Engineer: A phenylalanine stands out among the mostly polar side chains of this site on Tlp, a small acid-soluble spore protein from Jeotgalibacillus.

The target is: MTNHEKCRSKQQRAKVNRMEEMVQNTIDNARDAEFALEHADTKQQADQIKVKNEHRKESVKAAKKEIQDERERF

The starting minibinder, of 85 residues, is: DEEREFVRFLDRLAEKAGRARLDERDIEELREFAERFPNPSPETQKVIRKVIRKAAAALSSGSAAASPAARSRLRELAWILAQLL

A model of the two together, with the target as the first chain:
């Protein structure tokens, strides 16, 4: 392994770690926003949280696929 | 730097929410911060989640939020913060 290849490998591991942190942050956001859903004053407020959580679920799916793709490049 | 001011405010809100001692000024100030920081950093989002959890716990227990007005302020707090996540 050349020095250039070792540097790229370390950069890619750091990239994967950041991606995993962002995924976990999104999962935690969705979970804690559900608490606000349980106590929403109106149907409109509840629906807005539900829509955002659906988008979060899709973002997590896409990000997990991207993380797997990034790992398979090694 | 201005976002660090928001974080300090959120930390104060977490204490007040846990004790059901929010007043209307706290809610108005939160709305002002939410307009200034509609897309807070991941680090700020962690603090936002803490405040939401404190408010939800107070609402679920019933004992910390004795009045309808106090419960309404806790629900509004959680709603506003959830929009920033």
């Amino acid at each position: 392994m050349t020095n250039h290849e070792k540097c790229r490998s370390k950069q890619q591991r750091a990239k994967v770690n950041r991606m995993e942190e962002m995924v976990q942050n999104t999962i935690d956001n969705a979970r804690d926003a559900e608490f606000a859903l349980e106590h929403a004053d109106t149907k409109q407020q509840a629906d807005q949280i539900k829509v955002k959580n659906e988008h979060r679920k899709e973002s997590v799916k896409a990000a997990k696929k991207e993380i797997q793709d990034e790992r398979e490049r090694f | 730097d201005e976002e660090r001011e928001f974080v300090r405010f959120l930390d104060r809100l977490a204490e007040k929410a846990g004790r059901a001692r929010l007043d209307e000024r706290d809610i108005e100030e939160l709305r002002e911060f939410a307009e200034r920081f509609p897309n807070p950093s991941p680090e700020t989002q962690k603090v936002i989640r803490k405040v939401i959890r404190k408010a939800a716990a107070a609402l679920s227990s019933g004992s910390a939020a004795a009045s309808p007005a106090a419960r309404s302020r806790l629900r509004e707090l959680a709603w506003i913060l959830a929009q920033l996540l």

How do they meet?

Analyst: The binder uses its third and fourth helices. Its Arg53 and Ala56 lie against that phenylalanine, target Phe35. Every structure and binding effect described here is computed, not measured.

Engineer: What happens with Val7→Ala, Ser63→Pro and Trp79→Tyr in the binder?

Analyst: Val7 and Ser63 have no lasting target contact, while Trp79 rests on target Gln45, Gln48 and Ile49. The variant comes out ahead in the prediction, and all three changes carry forward. Tyr79 still lies against target Gln45 and Ile49 and now hydrogen-bonds to Gln48. A ring with a hydroxyl may suit this partly polar patch, though the other changes could contribute.

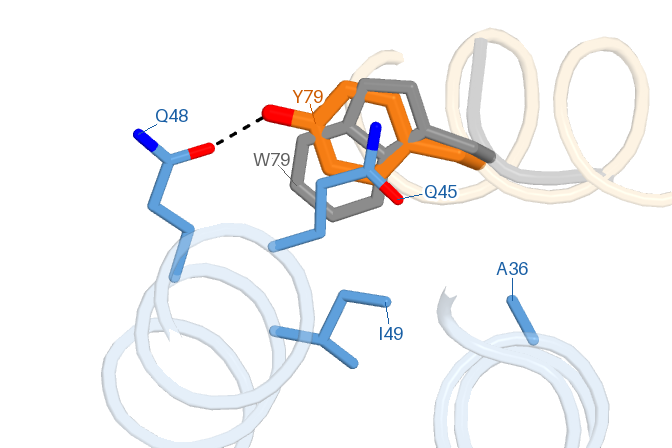
Trp79→Tyr, with the old side chain gray, the new one orange, and target Ala36, Gln45, Gln48 and Ile49 blue. Only one of the repeated predictions is pictured each time, with dashes for its possible hydrogen bonds; the text goes by what most predictions agree on, which may be fewer bonds.

Engineer: And Leu59→Val on that design?

Analyst: Leu59 leans against target His39. Computed binding goes down sharply, and no reliable bound arrangement emerges. Valine is shorter and less comfortable in a helix, so it may fail to reach the histidine ring.

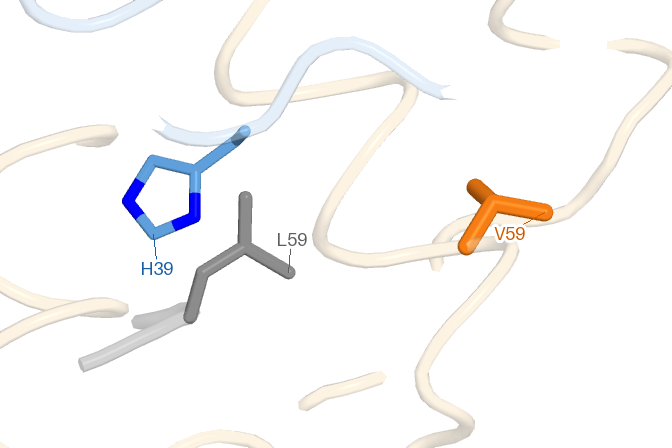
Leu59→Val beside target His39, overlaid on the earlier design's pose.

Engineer: What about Leu59→Ala with Gln83→Asn?

Analyst: Leu59 meets target His39, and Gln83 hydrogen-bonds to target Gln48 and has a backbone hydrogen bond with Lys52. The pair is strongly disfavored by the calculation, which cannot place the binder with confidence. Both side chains shorten, so lost reach is plausible at either position.

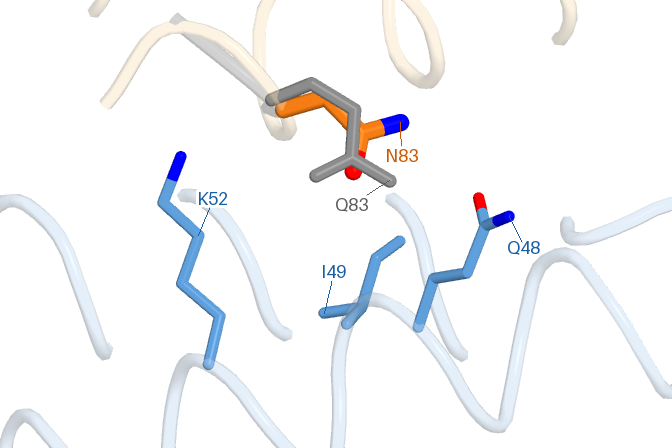
Gln83→Asn with target Gln48, Ile49 and Lys52.

Engineer: How do Arg49→Asn, Ser72→Glu and Arg75→Asn fare?

Analyst: Arg49 hydrogen-bonds to target Asn25 and Asn29, lies along Asp28 and forms a salt bridge with Asp32. Ser72 grazes target Asp41, while Arg75 pairs with that aspartate and rests on His39. Predicted affinity decreases greatly, leaving the pose uncertain. Removing arginines and adding an acid probably suits this acidic surface poorly.

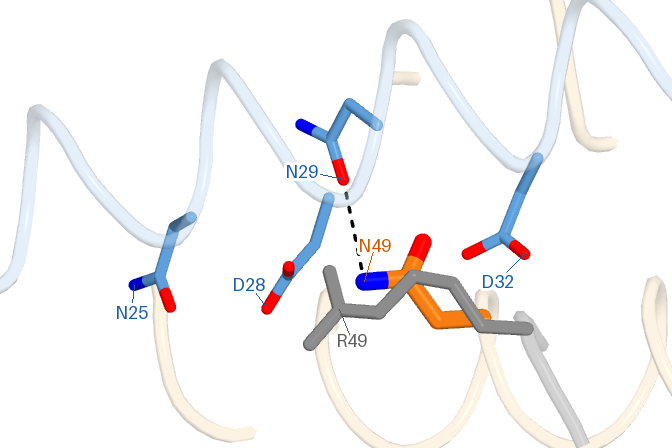
Arg49→Asn with target Asn25, Asp28, Asn29 and Asp32.

Engineer: The binder has its own Gln45. What does Gln45→Arg do?

Analyst: That glutamine hydrogen-bonds to target Asn25 and Asn29. The variant comes out far behind in the prediction, with no dependable pose. Arginine's broad tip might be hard to fit beside binder Arg49, but there are no contacts to confirm that.

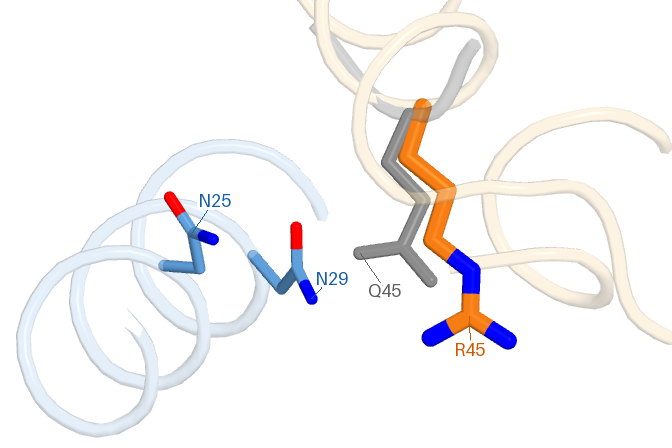
Binder Gln45→Arg with target Asn25 and Asn29.

Engineer: And Gln45→Asn together with Leu59→Arg?

Analyst: The glutamine bonds to those same asparagines, and the leucine covers target His39. Together the changes are predicted to diminish binding severely, and the binder's placement becomes unclear. A shorter amide may fall short, or a charged chain may replace leucine poorly; the effects cannot be separated.

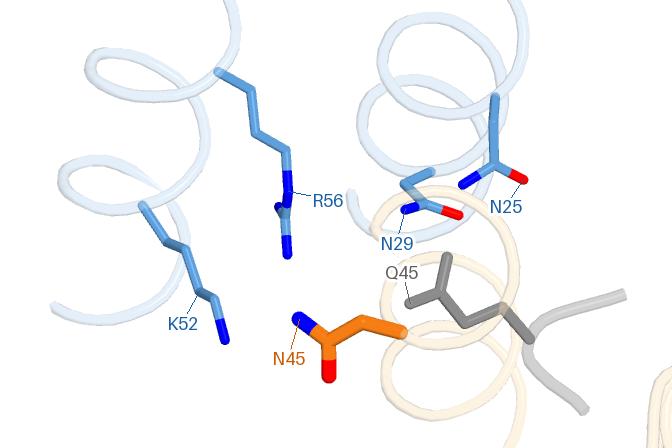
Binder Gln45→Asn with target Asn25, Asn29, Lys52 and Arg56, overlaid on the earlier design's pose.

Engineer: What of Arg53→Ser and Gln83→Pro?

Analyst: Arg53 lies on target Phe35 and forms a salt bridge with Asp32, though it sits near the like charge of target Arg31. Gln83 bonds to target Gln48 and Lys52. Computed binding goes down steeply, without a trustworthy model of the complex. Serine cannot supply the salt bridge and proline tends to break helices, so either could be responsible.

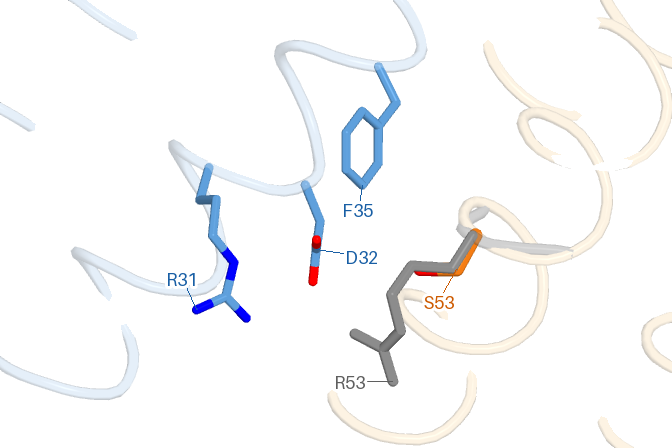
Arg53→Ser with target Arg31, Asp32 and Phe35, overlaid on the earlier design's pose.

Engineer: How about Arg8→Glu and Ser60→Glu?

Analyst: Arg8 has no consistent target contact, and Ser60 only brushes target His39. Predicted affinity increases, making this the best design so far. Glu60 lies against His39 and hydrogen-bonds to it, although it approaches the like charge of target Glu38 and binder Ile52 loosens from Phe35. The histidine contact may outweigh those costs, but Glu8 could share the credit.

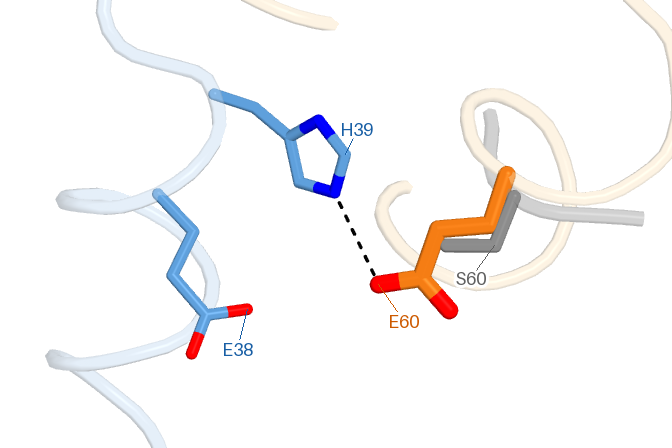
Ser60→Glu with target Glu38 and His39.

Engineer: From there, what do Arg49→Asp, Arg75→His and Ala82→Trp give?

Analyst: Arg49 engages target Asn25, Asp28, Asn29 and Asp32. Arg75 pairs with target Asp41 and bonds to the His39 backbone. Ala82 nestles against target Ala33 and Ile49, with a backbone hydrogen bond to Arg56. This variant is heavily disfavored by the calculation, and no clear pose results. Likely causes include an acid facing acids, lost salt bridges and a large ring in a small space.

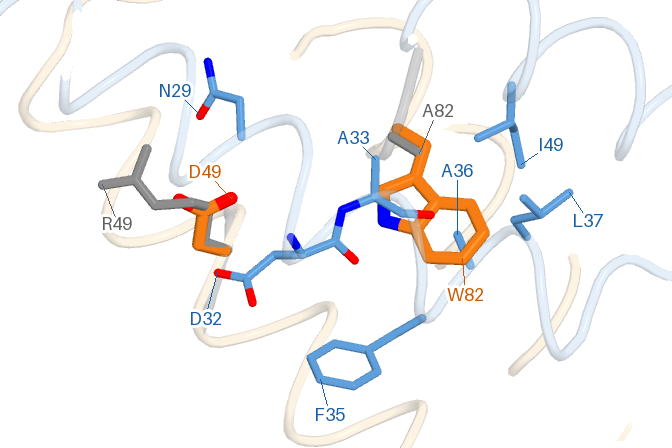
Ala82→Trp and Arg49→Asp with target Asn29, Asp32, Ala33, Phe35, Ala36, Leu37 and Ile49, overlaid on the earlier design's pose.

Engineer: What about Gln45→Lys in the binder?

Analyst: The glutamine still bonds to target Asn25 and Asn29. Computed binding stays about level, and the change is not kept. Lys45 only skims Asn29. Binder Arg49 loses its bond to Asn25, and binder Leu85 its backbone bonds with target Lys52 and Arg56. The contacts do not explain why this costs so little when arginine, on an earlier design, costs so much.

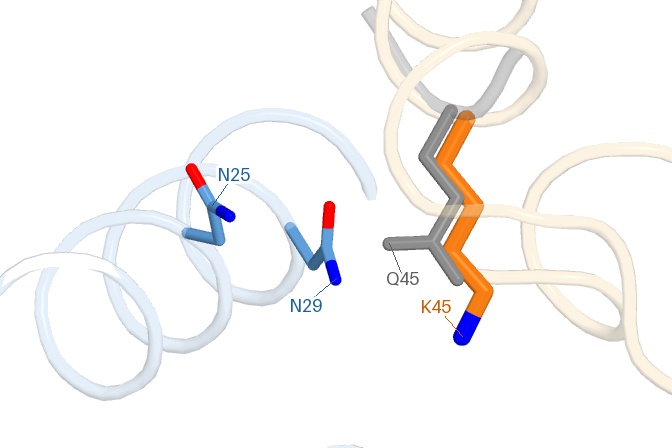
Binder Gln45→Lys with target Asn25 and Asn29.

Engineer: And Pro42→Lys, Leu59→Asp and Ala82→Val?

Analyst: Pro42 lightly touches target Met22 and Asn25, Leu59 rests on His39, and Ala82 fits against target Ala33 and Ile49. Predicted affinity decreases by a wide margin, and the complex is unresolved. Aspartate may remove useful nonpolar contact and valine may crowd its neighbors, though no single change can be blamed.

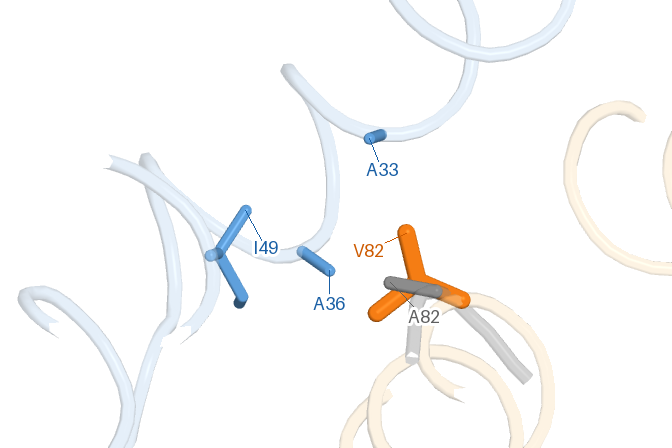
Ala82→Val with target Ala33, Ala36 and Ile49.

Engineer: What follows from Ala78→Leu with Gln83→Asn?

Analyst: Ala78 sits against target Ala36, and Gln83 has its backbone bond with target Lys52. In the prediction, the pair comes out far behind the best design so far and has no settled pose. Leucine could push the closely fitted helices apart, but Asn83 also appears in an earlier disfavored variant and may contribute.

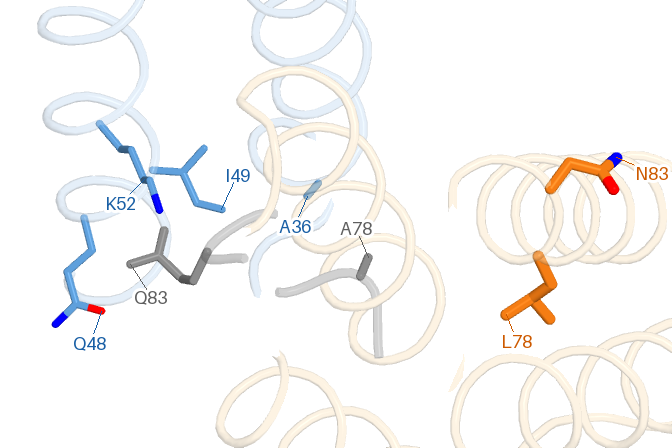
Gln83→Asn and Ala78→Leu with target Ala36, Gln48, Ile49 and Lys52, overlaid on the earlier design's pose.

Engineer: How do Ile52→Ala, Arg75→Phe and Leu84→Ile compare?

Analyst: Binder Ile52 grazes target Asp32, Phe35 and Ala36, Arg75 holds target His39 and Asp41, and Leu84 just reaches target Lys52. The set is predicted to diminish binding greatly, with no reliable placement. Losing the salt bridge is one plausible cause, and a gap left by the isoleucine is another.

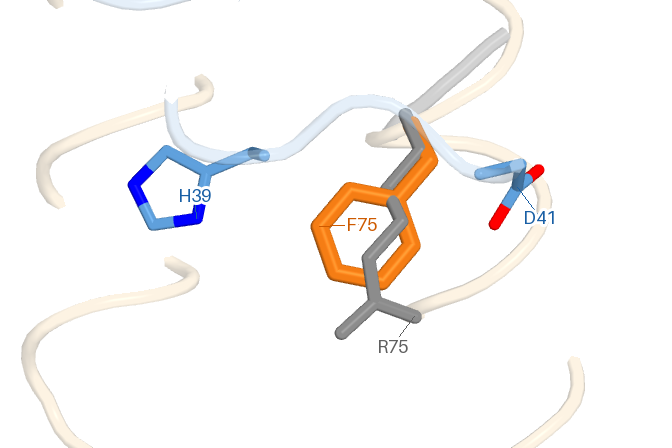
Arg75→Phe with target His39 and Asp41, overlaid on the earlier design's pose.

Engineer: What does Gln83→Met do alone?

Analyst: At this stage Gln83 offers only the backbone bond with target Lys52. Computed binding goes up, and methionine carries forward. Met83 keeps that bond and settles against target Gln48, Ile49 and Lys52. Its flexible, nonpolar chain probably suits the isoleucine and the carbon stretches of the polar neighbors.

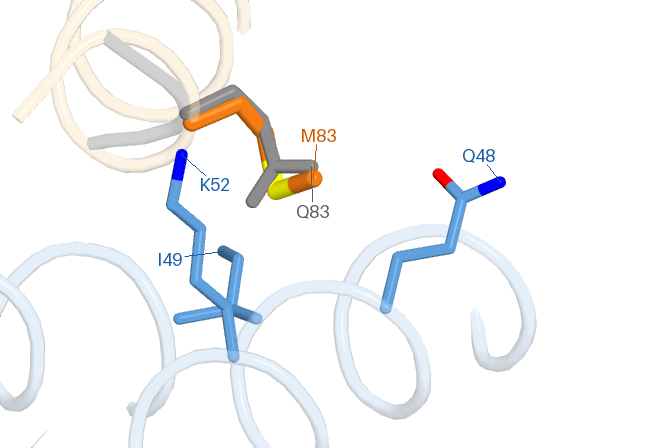
Gln83→Met with target Gln48, Ile49 and Lys52.

Engineer: With Met83 present, what about binder Gln45→Lys?

Analyst: The glutamine again starts out bonded to target Asn25 and Asn29. Predicted affinity is essentially unchanged, so glutamine stays. Lys45 hardly reaches Asn29, and the bonds from binder Arg49 to Asn25 and binder Leu85 to target Lys52 disappear. Meanwhile Tyr79 gains packing against target Gln48, and Leu85 against target Ala33, which may offset the losses.

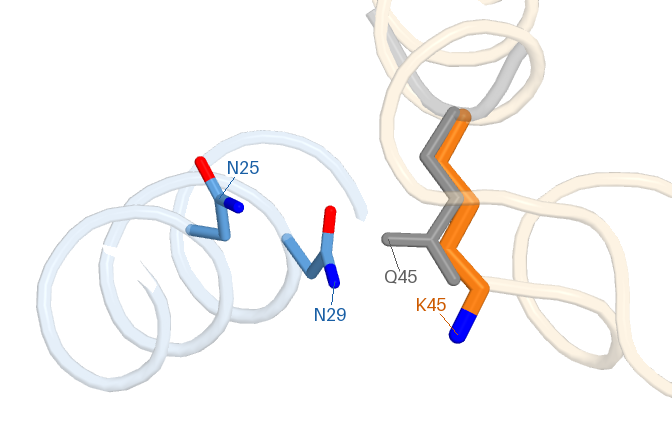
Binder Gln45→Lys beside target Asn25 and Asn29.

Engineer: And Ile52→Trp?

Analyst: Binder Ile52 makes only glancing contact with target Asp32, Phe35 and Ala36. Tryptophan is strongly disfavored by the calculation, and no convincing pose remains. Light contact need not mean spare room, and the large ring probably does not fit between the helices.

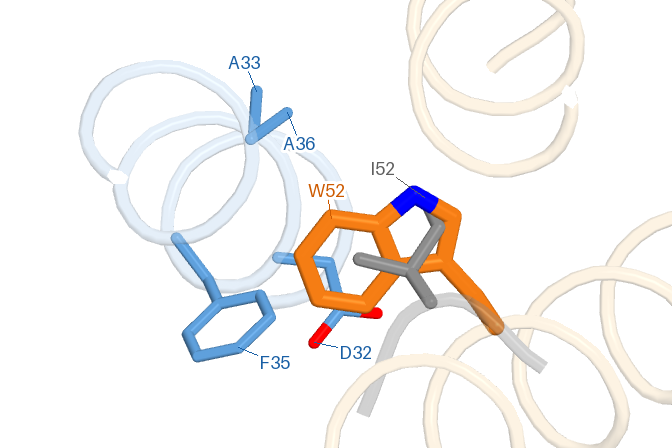
Ile52→Trp with target Asp32, Ala33, Phe35 and Ala36.

Engineer: Which design is best overall?

Analyst: The one combining Val7→Ala, Arg8→Glu, Ser60→Glu, Ser63→Pro, Trp79→Tyr and Gln83→Met. It comes out far ahead of the start in the prediction, with a confidently modelled interface.

Its sequence is: DEEREFAEFLDRLAEKAGRARLDERDIEELREFAERFPNPSPETQKVIRKVIRKAAAALESGPAAASPAARSRLRELAYILAMLL

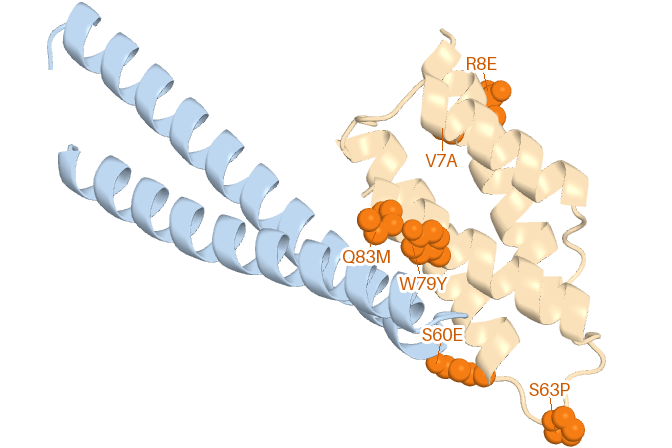
The whole final complex, with the target pale blue, the binder pale orange, and side chains that differ from the start as orange spheres.

Engineer: So what does this target want from a binder?

Analyst: The predictions favor arginines at binder positions 49, 53 and 75, facing target Asp28, Asp32 and Asp41. Around target His39 they favor leucine at 59 and a hydrogen-bonding glutamate at 60. Near target Ile49 they favor tyrosine at 79 and flexible, nonpolar methionine at 83. Of the retained changes, only methionine's benefit is isolated.

Small side chains line the close approach, with binder Ala56 on Phe35, Ala78 on target Ala36 and Ala82 on target Ala33. At binder position 45, glutamine supplies hydrogen bonds, though lysine does about as well.

The clearest things to avoid in the binder, by prediction, are valine at 59, arginine at 45 and tryptophan at 52. Replacing the interface arginines or enlarging Ala78 or Ala82 also looks unfavorable, although that evidence comes only from combined changes.